# Fitting an antibody to an acidic, partly greasy surface

The site on this Streptomyces acyl carrier protein mixes acidic side chains with hydrophobic ones. A binder has to cover the greasy patches without stranding the neighbouring charges away from water or a polar partner.

Target sequence: MEDVELVVRTVLADVLGNGVDAADIHRDRDMEDYGLDSLKGVSLLLGIEDALGVELRPELLETRPCTVRTVCEHLQSLPSRGT

Starting antibody Fv, heavy and light variable domains: VH: EVQLVESGGGLVQPGGSLRLSCAASGFTISNYFMHWVRQAPGKGLEWVASIRPPSGSTSYADSVKGRFTISADTSKNTAYLQMNSLRAEDTAVYYCARLQVVIGDNLYLYFDYWGQGTLVTVSS VL: DIQMTQSPSSLSASVGDRVTITCRASQSISSLLAWYQQKPGKAPKLLIYSADILESGVPSRFSGSRSGTDFTLTISSLQPEDFATYYCQQLLKPPFTFGQGTKVEIK

A model of the two together, with the target as the first chain:
């Protein structure tokens, strides 16, 4: 699911700052390895909600490892809301 | 039938203000991102602003940041664009548009419905 | 910001011609690109989303494709109602930028 992963990586790169490139974020790497902490985790959840129009629970980030893949799998599992 | 109807355009002097309205019917705006897109006479399309009505989250083009404010009143099913400190380069037809977001096996994003547009002219 | 470079800015064609319009994104946007048609005095109309998926009710002569950051809109056999201006738009992140537009005119 290339498109969902790119959106998530884009939000994550913006939250991490310091010139992090979305393309350099590995889909199976723990986000904490890139410097994600509790405060930035809140920003990540809000950023994804704002990008995709979904509601996310903080428990999503408690999974270890928490990765682009696990976040995208969660997003794909959400009930459809359109149509 | 989904419809978006813009209103509030007109002639205004530089430095003046206008408020545009986008009345929606056939759907509930609280379930969608609402956007303003403008088009100067004879020119291309320029995205201006967006709002997600439940959260109130907004974003703006750099050309309008600090001068324009997008808002929504879900009880009236209407989005608004408050335009302050207007300049000649803000002269355009302003369109309201709905963003569809679908997450399934893939991600689908597109502006599926647009209003007819309302003309804003900023001139001395 | 993501720039969308659309070409050509205009073209002249005859009914029945095959027409190709391109957009290039300044960075990867995956397939998060839409194509719109606009006729004078009217709002834009969605033709294609996700780079290559045809919107309901749009004639099959329209198609889209992607190669990396290069996106193509093709009209296989131009019809009289297809004379319009066409825009691409990236949908990865704000600002949700459009290409400059391509005006398709009668030769």
């Amino acid at each position: 699911m290339e498109d969902v992963e790119l959106v998530v990586r884009t939000v994550l790169a913006d939250v991490l700052g310091n010139g992090v490139d979305a393309a350099d974020i590995h889909r199976d790497r723990d986000m904490e390895d890139y410097g994600l902490d509790s405060l930035k985790g809140v920003s990540l959840l809000l950023g994804i909600e704002d990008a995709l129009g979904v509601e996310l629970r903080p428990e999503l980030l408690e999974t270890r490892p928490c990765t682009v893949r696990t976040v995208c799998e969660h997003l794909q599992s959400l009930p459809s809301r359109g149509t | 039938e989904v419809q978006l109807v813009e209103s509030g355009g007109g002639l205004v002097q530089p430095g003046g203000s206008l408020r545009l309205s986008c009345a929606a019917s056939g759907f509930t705006i609280s379930n969608y991102f609402m956007h303003w897109v403008r088009q100067a006479p004879g020119k291309g399309l320029e995205w201006v602003a967006s709002i997600r009505p439940p959260s109130g989250s907004t974003s703006y083009a750099d050309s309008v940041k600090g001068r324009f404010t997008i808002s929504a009143d879900t009880s009236k099913n209407t989005a608004y664009l408050q335009m302050n400190s207007l300049r000649a380069e803000d002269t355009a037809v302003y369109y309201c548009a709905r963003l569809q977001v679908v997450i399934g096996d893939n991600l689908y994003l597109y502006f599926d419905y647009w209003g007819q547009g309302t003309l804003v002219t900023v001139s001395s | 910001d993501i720039q969308m470079t659309q070409s050509p800015s205009s073209l002249s064609a005859s009914v029945g011609d095959r027409v190709t319009i391109t957009c290039r994104a300044s960075q990867s946007i995956s397939s998060l690109l839409a194509w719109y048609q606009q006729k004078p005095g009217k709002a834009p109309k969605l033709l294609i989303y996700s780079a290559d998926i045809l919107e309901s009710g749009v004639p099959s002569r329209f198609s889209g494709s992607r190669s990396g950051t290069d996106f193509t809109l093709t009209i296989s056999s131009l019809q009289p109602e297809d004379f319009a201006t066409y825009y691409c738009q990236q949908l990865l992140k704000p600002p949700f930028t459009f290409g400059q537009g391509t005006k398709v005119e009668i030769k």

Every structure and binding outcome here is computed rather than measured. Each chain is numbered sequentially, without an antibody numbering scheme. Binder residues are labelled heavy or light, and all others belong to the target.

## The rim of the site

Round 1 changes light S to D at position 31, in CDR-L1, where serine makes a backbone hydrogen bond with D3. Predicted affinity decreases sharply, and no reliable pose emerges. The added carboxylate probably repels the acidic D3.

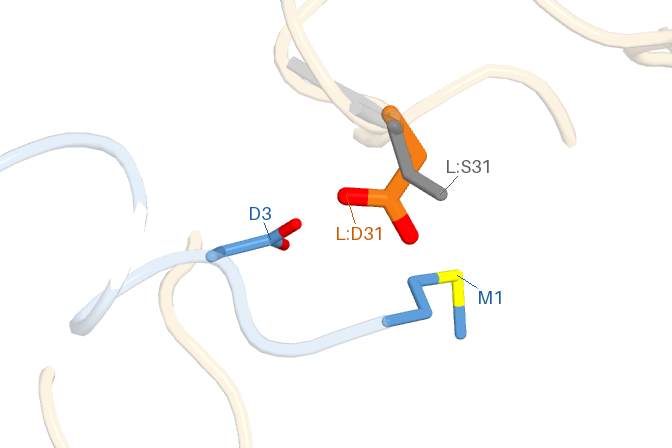
Light S to D at position 31, near target M1 and D3, with the old side chain gray, the new one orange and target residues blue. These views use one predicted model apiece and draw its polar contacts as dashes; some don't hold up in repeat predictions, and the text doesn't count them.

Round 2 changes heavy R to M at position 52, a CDR-H2 residue resting against G53. The variant is predicted to bind much worse, and its placement is uncertain. Methionine keeps a long reach but lacks the positive charge that likely suits nearby E49 and D50.

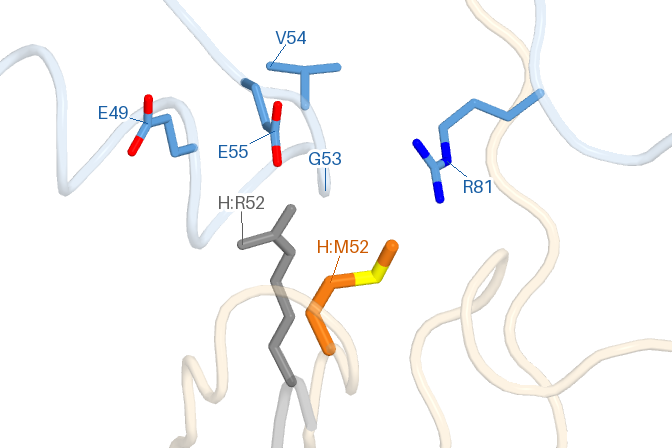
Heavy R to M at position 52, with target E49, G53, V54, E55 and R81.

Round 3 pairs heavy D to E at position 105 with light L to I at position 92. The aspartate, in CDR-H3, grazes M1 and Q76, while the leucine, in CDR-L3, packs against L6 and V7. Predicted affinity falls steeply, leaving no dependable pose. Both changes preserve chemistry while altering shape, and either could be responsible.

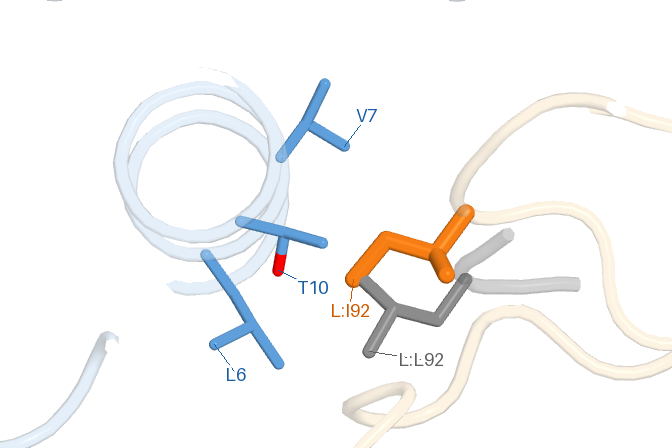
Light L to I at position 92, with target L6, V7 and T10.

Round 4 changes heavy G to R at position 104, where CDR-H3 just brushes Q76. This design is predicted to bind worse. Its pose is too uncertain to explain why, though the loop may need glycine's flexibility.

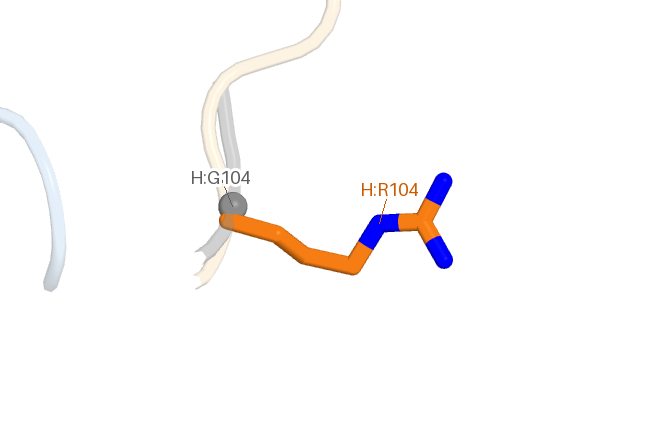
Heavy G to R at position 104, with no target residue close enough to draw.

## CDR-H1 and the light-chain loops

Round 5 combines heavy F to H at position 33 with light I to N at position 29. The CDR-H1 phenylalanine lies against D50 and G53, and the CDR-L1 isoleucine hardly reaches L6. A large decrease in predicted affinity follows, with no settled pose. Both positions become more polar, which could disturb packing, but their effects cannot be separated.

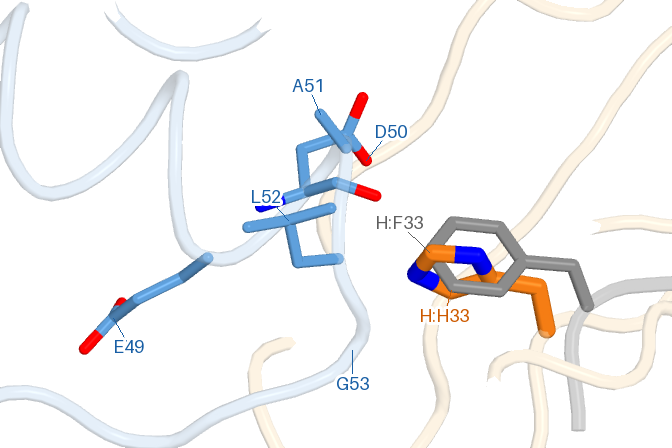
Heavy F to H at position 33, with target E49 through G53.

Round 6 changes light S to N at position 30. This serine sits against E2 and D3 and hydrogen bonds to D3. The design is predicted to bind far worse and cannot be placed reliably. Asparagine can also donate hydrogen bonds, so its extra bulk is the likelier problem.

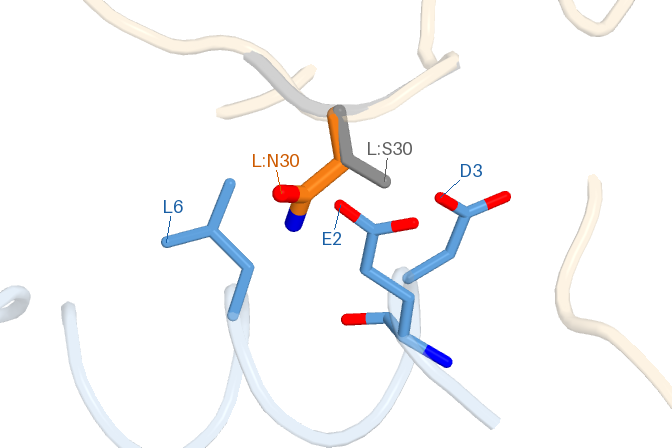
Light S to N at position 30, laid onto the earlier design's pose beside target E2, D3 and L6.

Round 7 changes light L to F at position 92, the residue covering L6 and V7. Predicted affinity drops heavily, and no convincing complex forms. A rigid ring may fit this helical surface less well than leucine's forked tip.

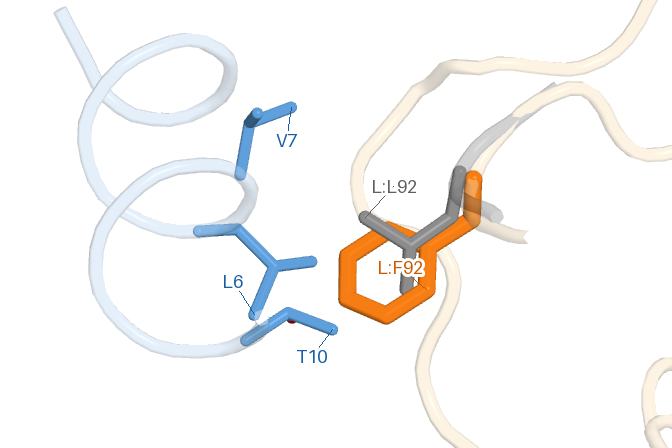
Light L to F at position 92, laid onto the earlier design's pose beside target L6, V7 and T10.

Round 8 changes heavy F to Y at position 33, over D50 and G53. The result is predicted to bind much worse, with an unresolved pose. Only a hydroxyl is added, suggesting that this spot tolerates little extra size or polarity, which also fits the histidine result.

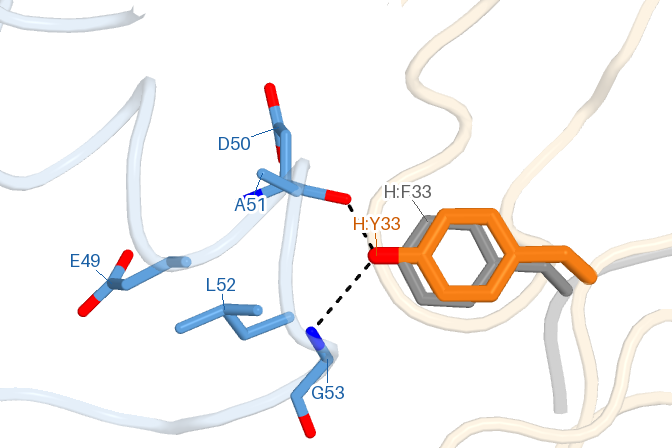
Heavy F to Y at position 33, with target E49 through G53.

## CDR-H3 and its surroundings

Round 9 makes two changes, heavy I to L at position 103 and light S to A at position 30. The isoleucine packs against L52 and Q76, while the serine touches E2 and hydrogen bonds to D3. Predicted affinity increases greatly, and this becomes the best design so far, carrying both changes forward.

Heavy L103 meets L75. Light A30 gives up the hydrogen bond but contacts E2, D3 and L6. Elsewhere, heavy Y32 picks up T83 and heavy L107 loses V7. Closer nonpolar packing is a plausible cause, although neither change can be credited alone.

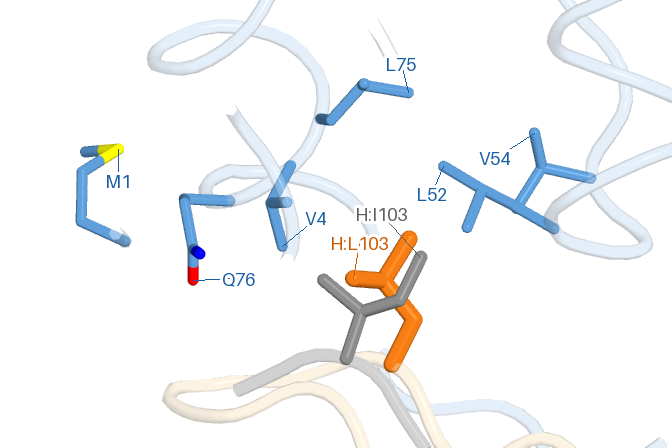
Heavy I to L at position 103, with target M1, V4, L52, V54, L75 and Q76.

Round 10 changes heavy L to W at position 103, where leucine contacts L75. The variant is predicted to bind far worse. Tryptophan reaches V54, L75 and L78 and makes a backbone hydrogen bond with S80. Heavy N31 gains a backbone hydrogen bond with R81, while heavy Y32 loses T83. The bulky ring may displace the target's tail, but the contacts alone do not explain so large a loss.

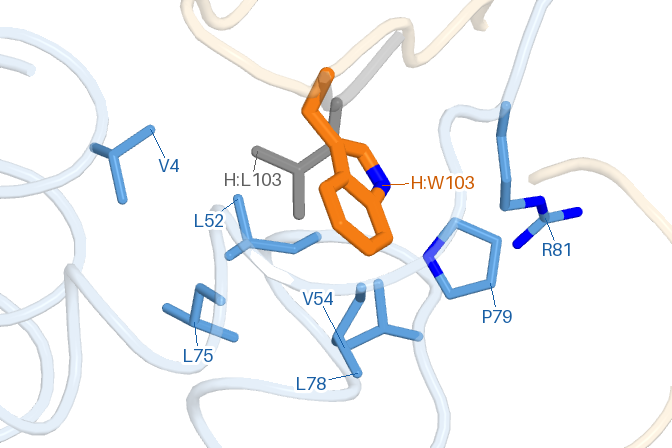
Heavy L to W at position 103, with target residues including V54, L75 and L78.

Round 11 changes heavy N to G at position 106, which has no lasting contact with the target. Predicted affinity is essentially unchanged, so the best design so far keeps asparagine. Glycine makes no stable contact either, suggesting that this side chain contributes little.

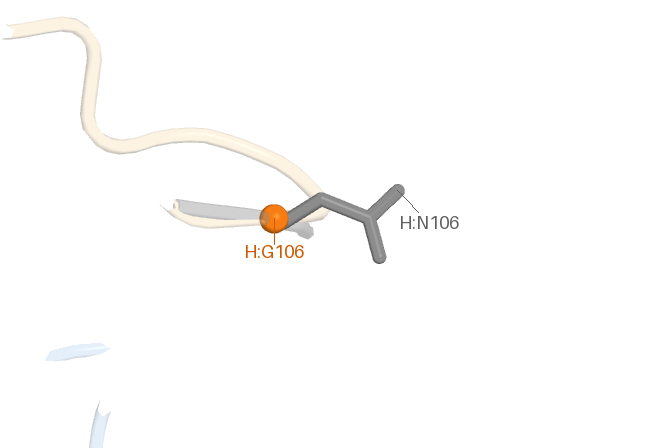
Heavy N to G at position 106, with no target residue near enough to show.

Round 12 changes heavy L to K at position 109, another CDR-H3 residue without a consistent target partner. Predicted affinity increases, and the lysine joins the best design so far. It hydrogen bonds to the backbone of A51, while heavy R52 gains a hydrogen bond to the E49 backbone and a salt bridge with D50. These residues end a helix, where exposed carbonyls and a partial negative charge probably welcome a cation.

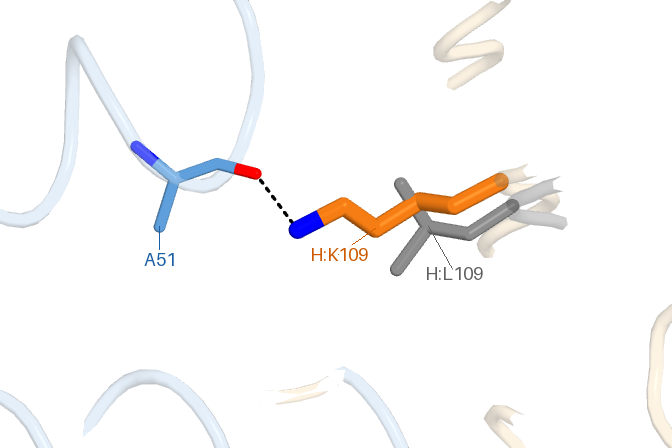
Heavy L to K at position 109, with target A51.

## Contacts along the target's first helix and tail

Round 13 changes light L to M at position 92, which now lies against L6, V7 and T10. Predicted affinity decreases steeply, and no trustworthy pose appears. Methionine is similar in size and also hydrophobic, so leucine's particular shape seems to matter.

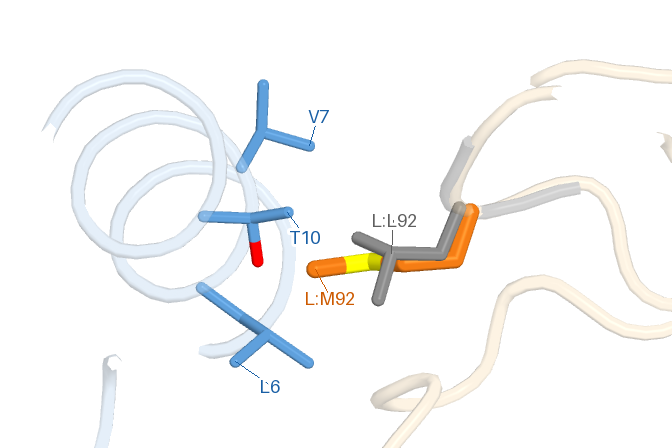
Light L to M at position 92, laid onto the earlier design's pose beside target L6, V7 and T10.

Round 14 couples heavy L to S at position 107 with light L to V at position 92. The heavy leucine contacts D3 and L52, and the light one covers L6, V7 and T10. The pair is predicted to bind much worse, with no clear docking position. Shortening both side chains probably removes hydrophobic cover, though the share of each is unknown.

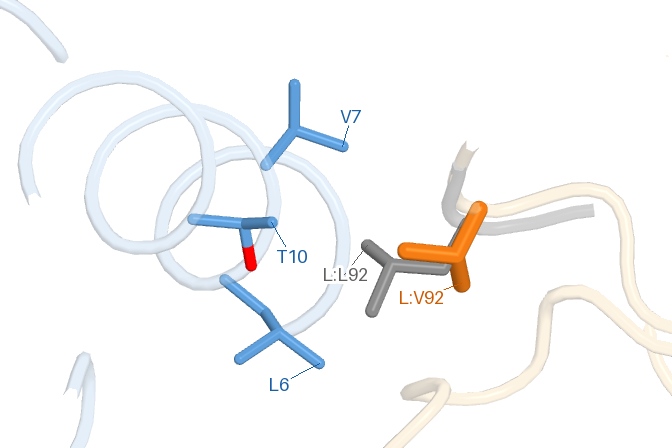
Light L to V at position 92, laid onto the earlier design's pose beside target L6, V7 and T10.

Round 15 changes heavy V to I at position 102 and light I to R at position 29. The valine packs against G82 in the tail, and the light isoleucine skims L6. Predicted affinity falls a long way. Heavy I102 only grazes R81 and G82, and light R29 still hardly meets L6. Heavy L103 loses a contact with L52, and light A30 loses E2 and D3. Either larger side chain might shift its loop and loosen its neighbours.

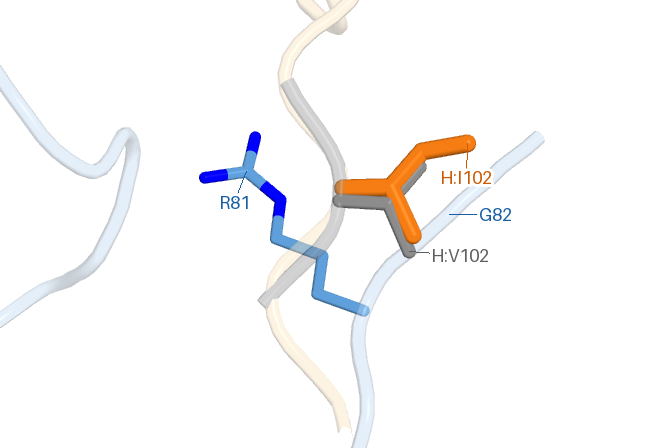
Heavy V to I at position 102, with target R81 and G82.

## What this surface wants

The best design overall comes from round 12 and carries heavy L103, heavy K109 and light A30. It is predicted to bind far better than the start, and its modelled interface is moderately confident.

Its sequence: VH: EVQLVESGGGLVQPGGSLRLSCAASGFTISNYFMHWVRQAPGKGLEWVASIRPPSGSTSYADSVKGRFTISADTSKNTAYLQMNSLRAEDTAVYYCARLQVVLGDNLYKYFDYWGQGTLVTVSS VL: DIQMTQSPSSLSASVGDRVTITCRASQSIASLLAWYQQKPGKAPKLLIYSADILESGVPSRFSGSRSGTDFTLTISSLQPEDFATYYCQQLLKPPFTFGQGTKVEIK

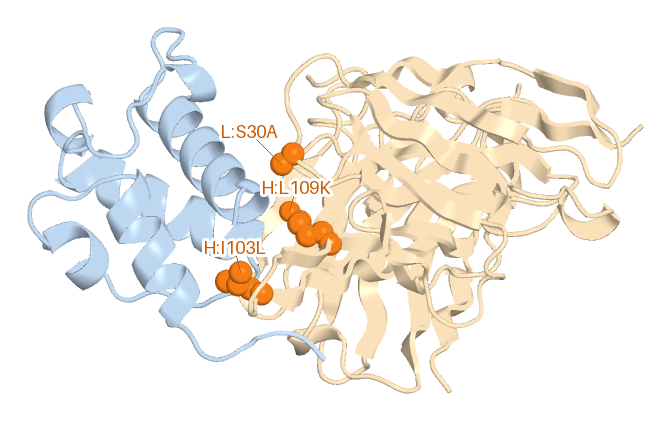
The whole final complex, with the target pale blue, the binder pale orange and side chains that differ from the start as orange spheres.

The predictions favor medium-sized aliphatic side chains on the hydrophobic patches. Heavy V101, L103 and L107 gather around L52, with heavy L103 also touching V54 in this model, and light L92 covers L6, V7 and T10. Heavy F33 fits against D50.

Around the acids, they favor positive charges and hydrogen-bond donors: heavy R52, S57 and K109 at E49 to A51, light R66 in a salt bridge with E2, and light S31 beside D3. Light position 30 appears to need a small residue.

They disfavor an acid at light 31, a neutral methionine at heavy 52, tyrosine at heavy 33, tryptophan at heavy 103 and arginine at heavy 104. At light 92, every design that replaces leucine is predicted to bind far worse, so hydrophobicity alone seems insufficient without the matching shape.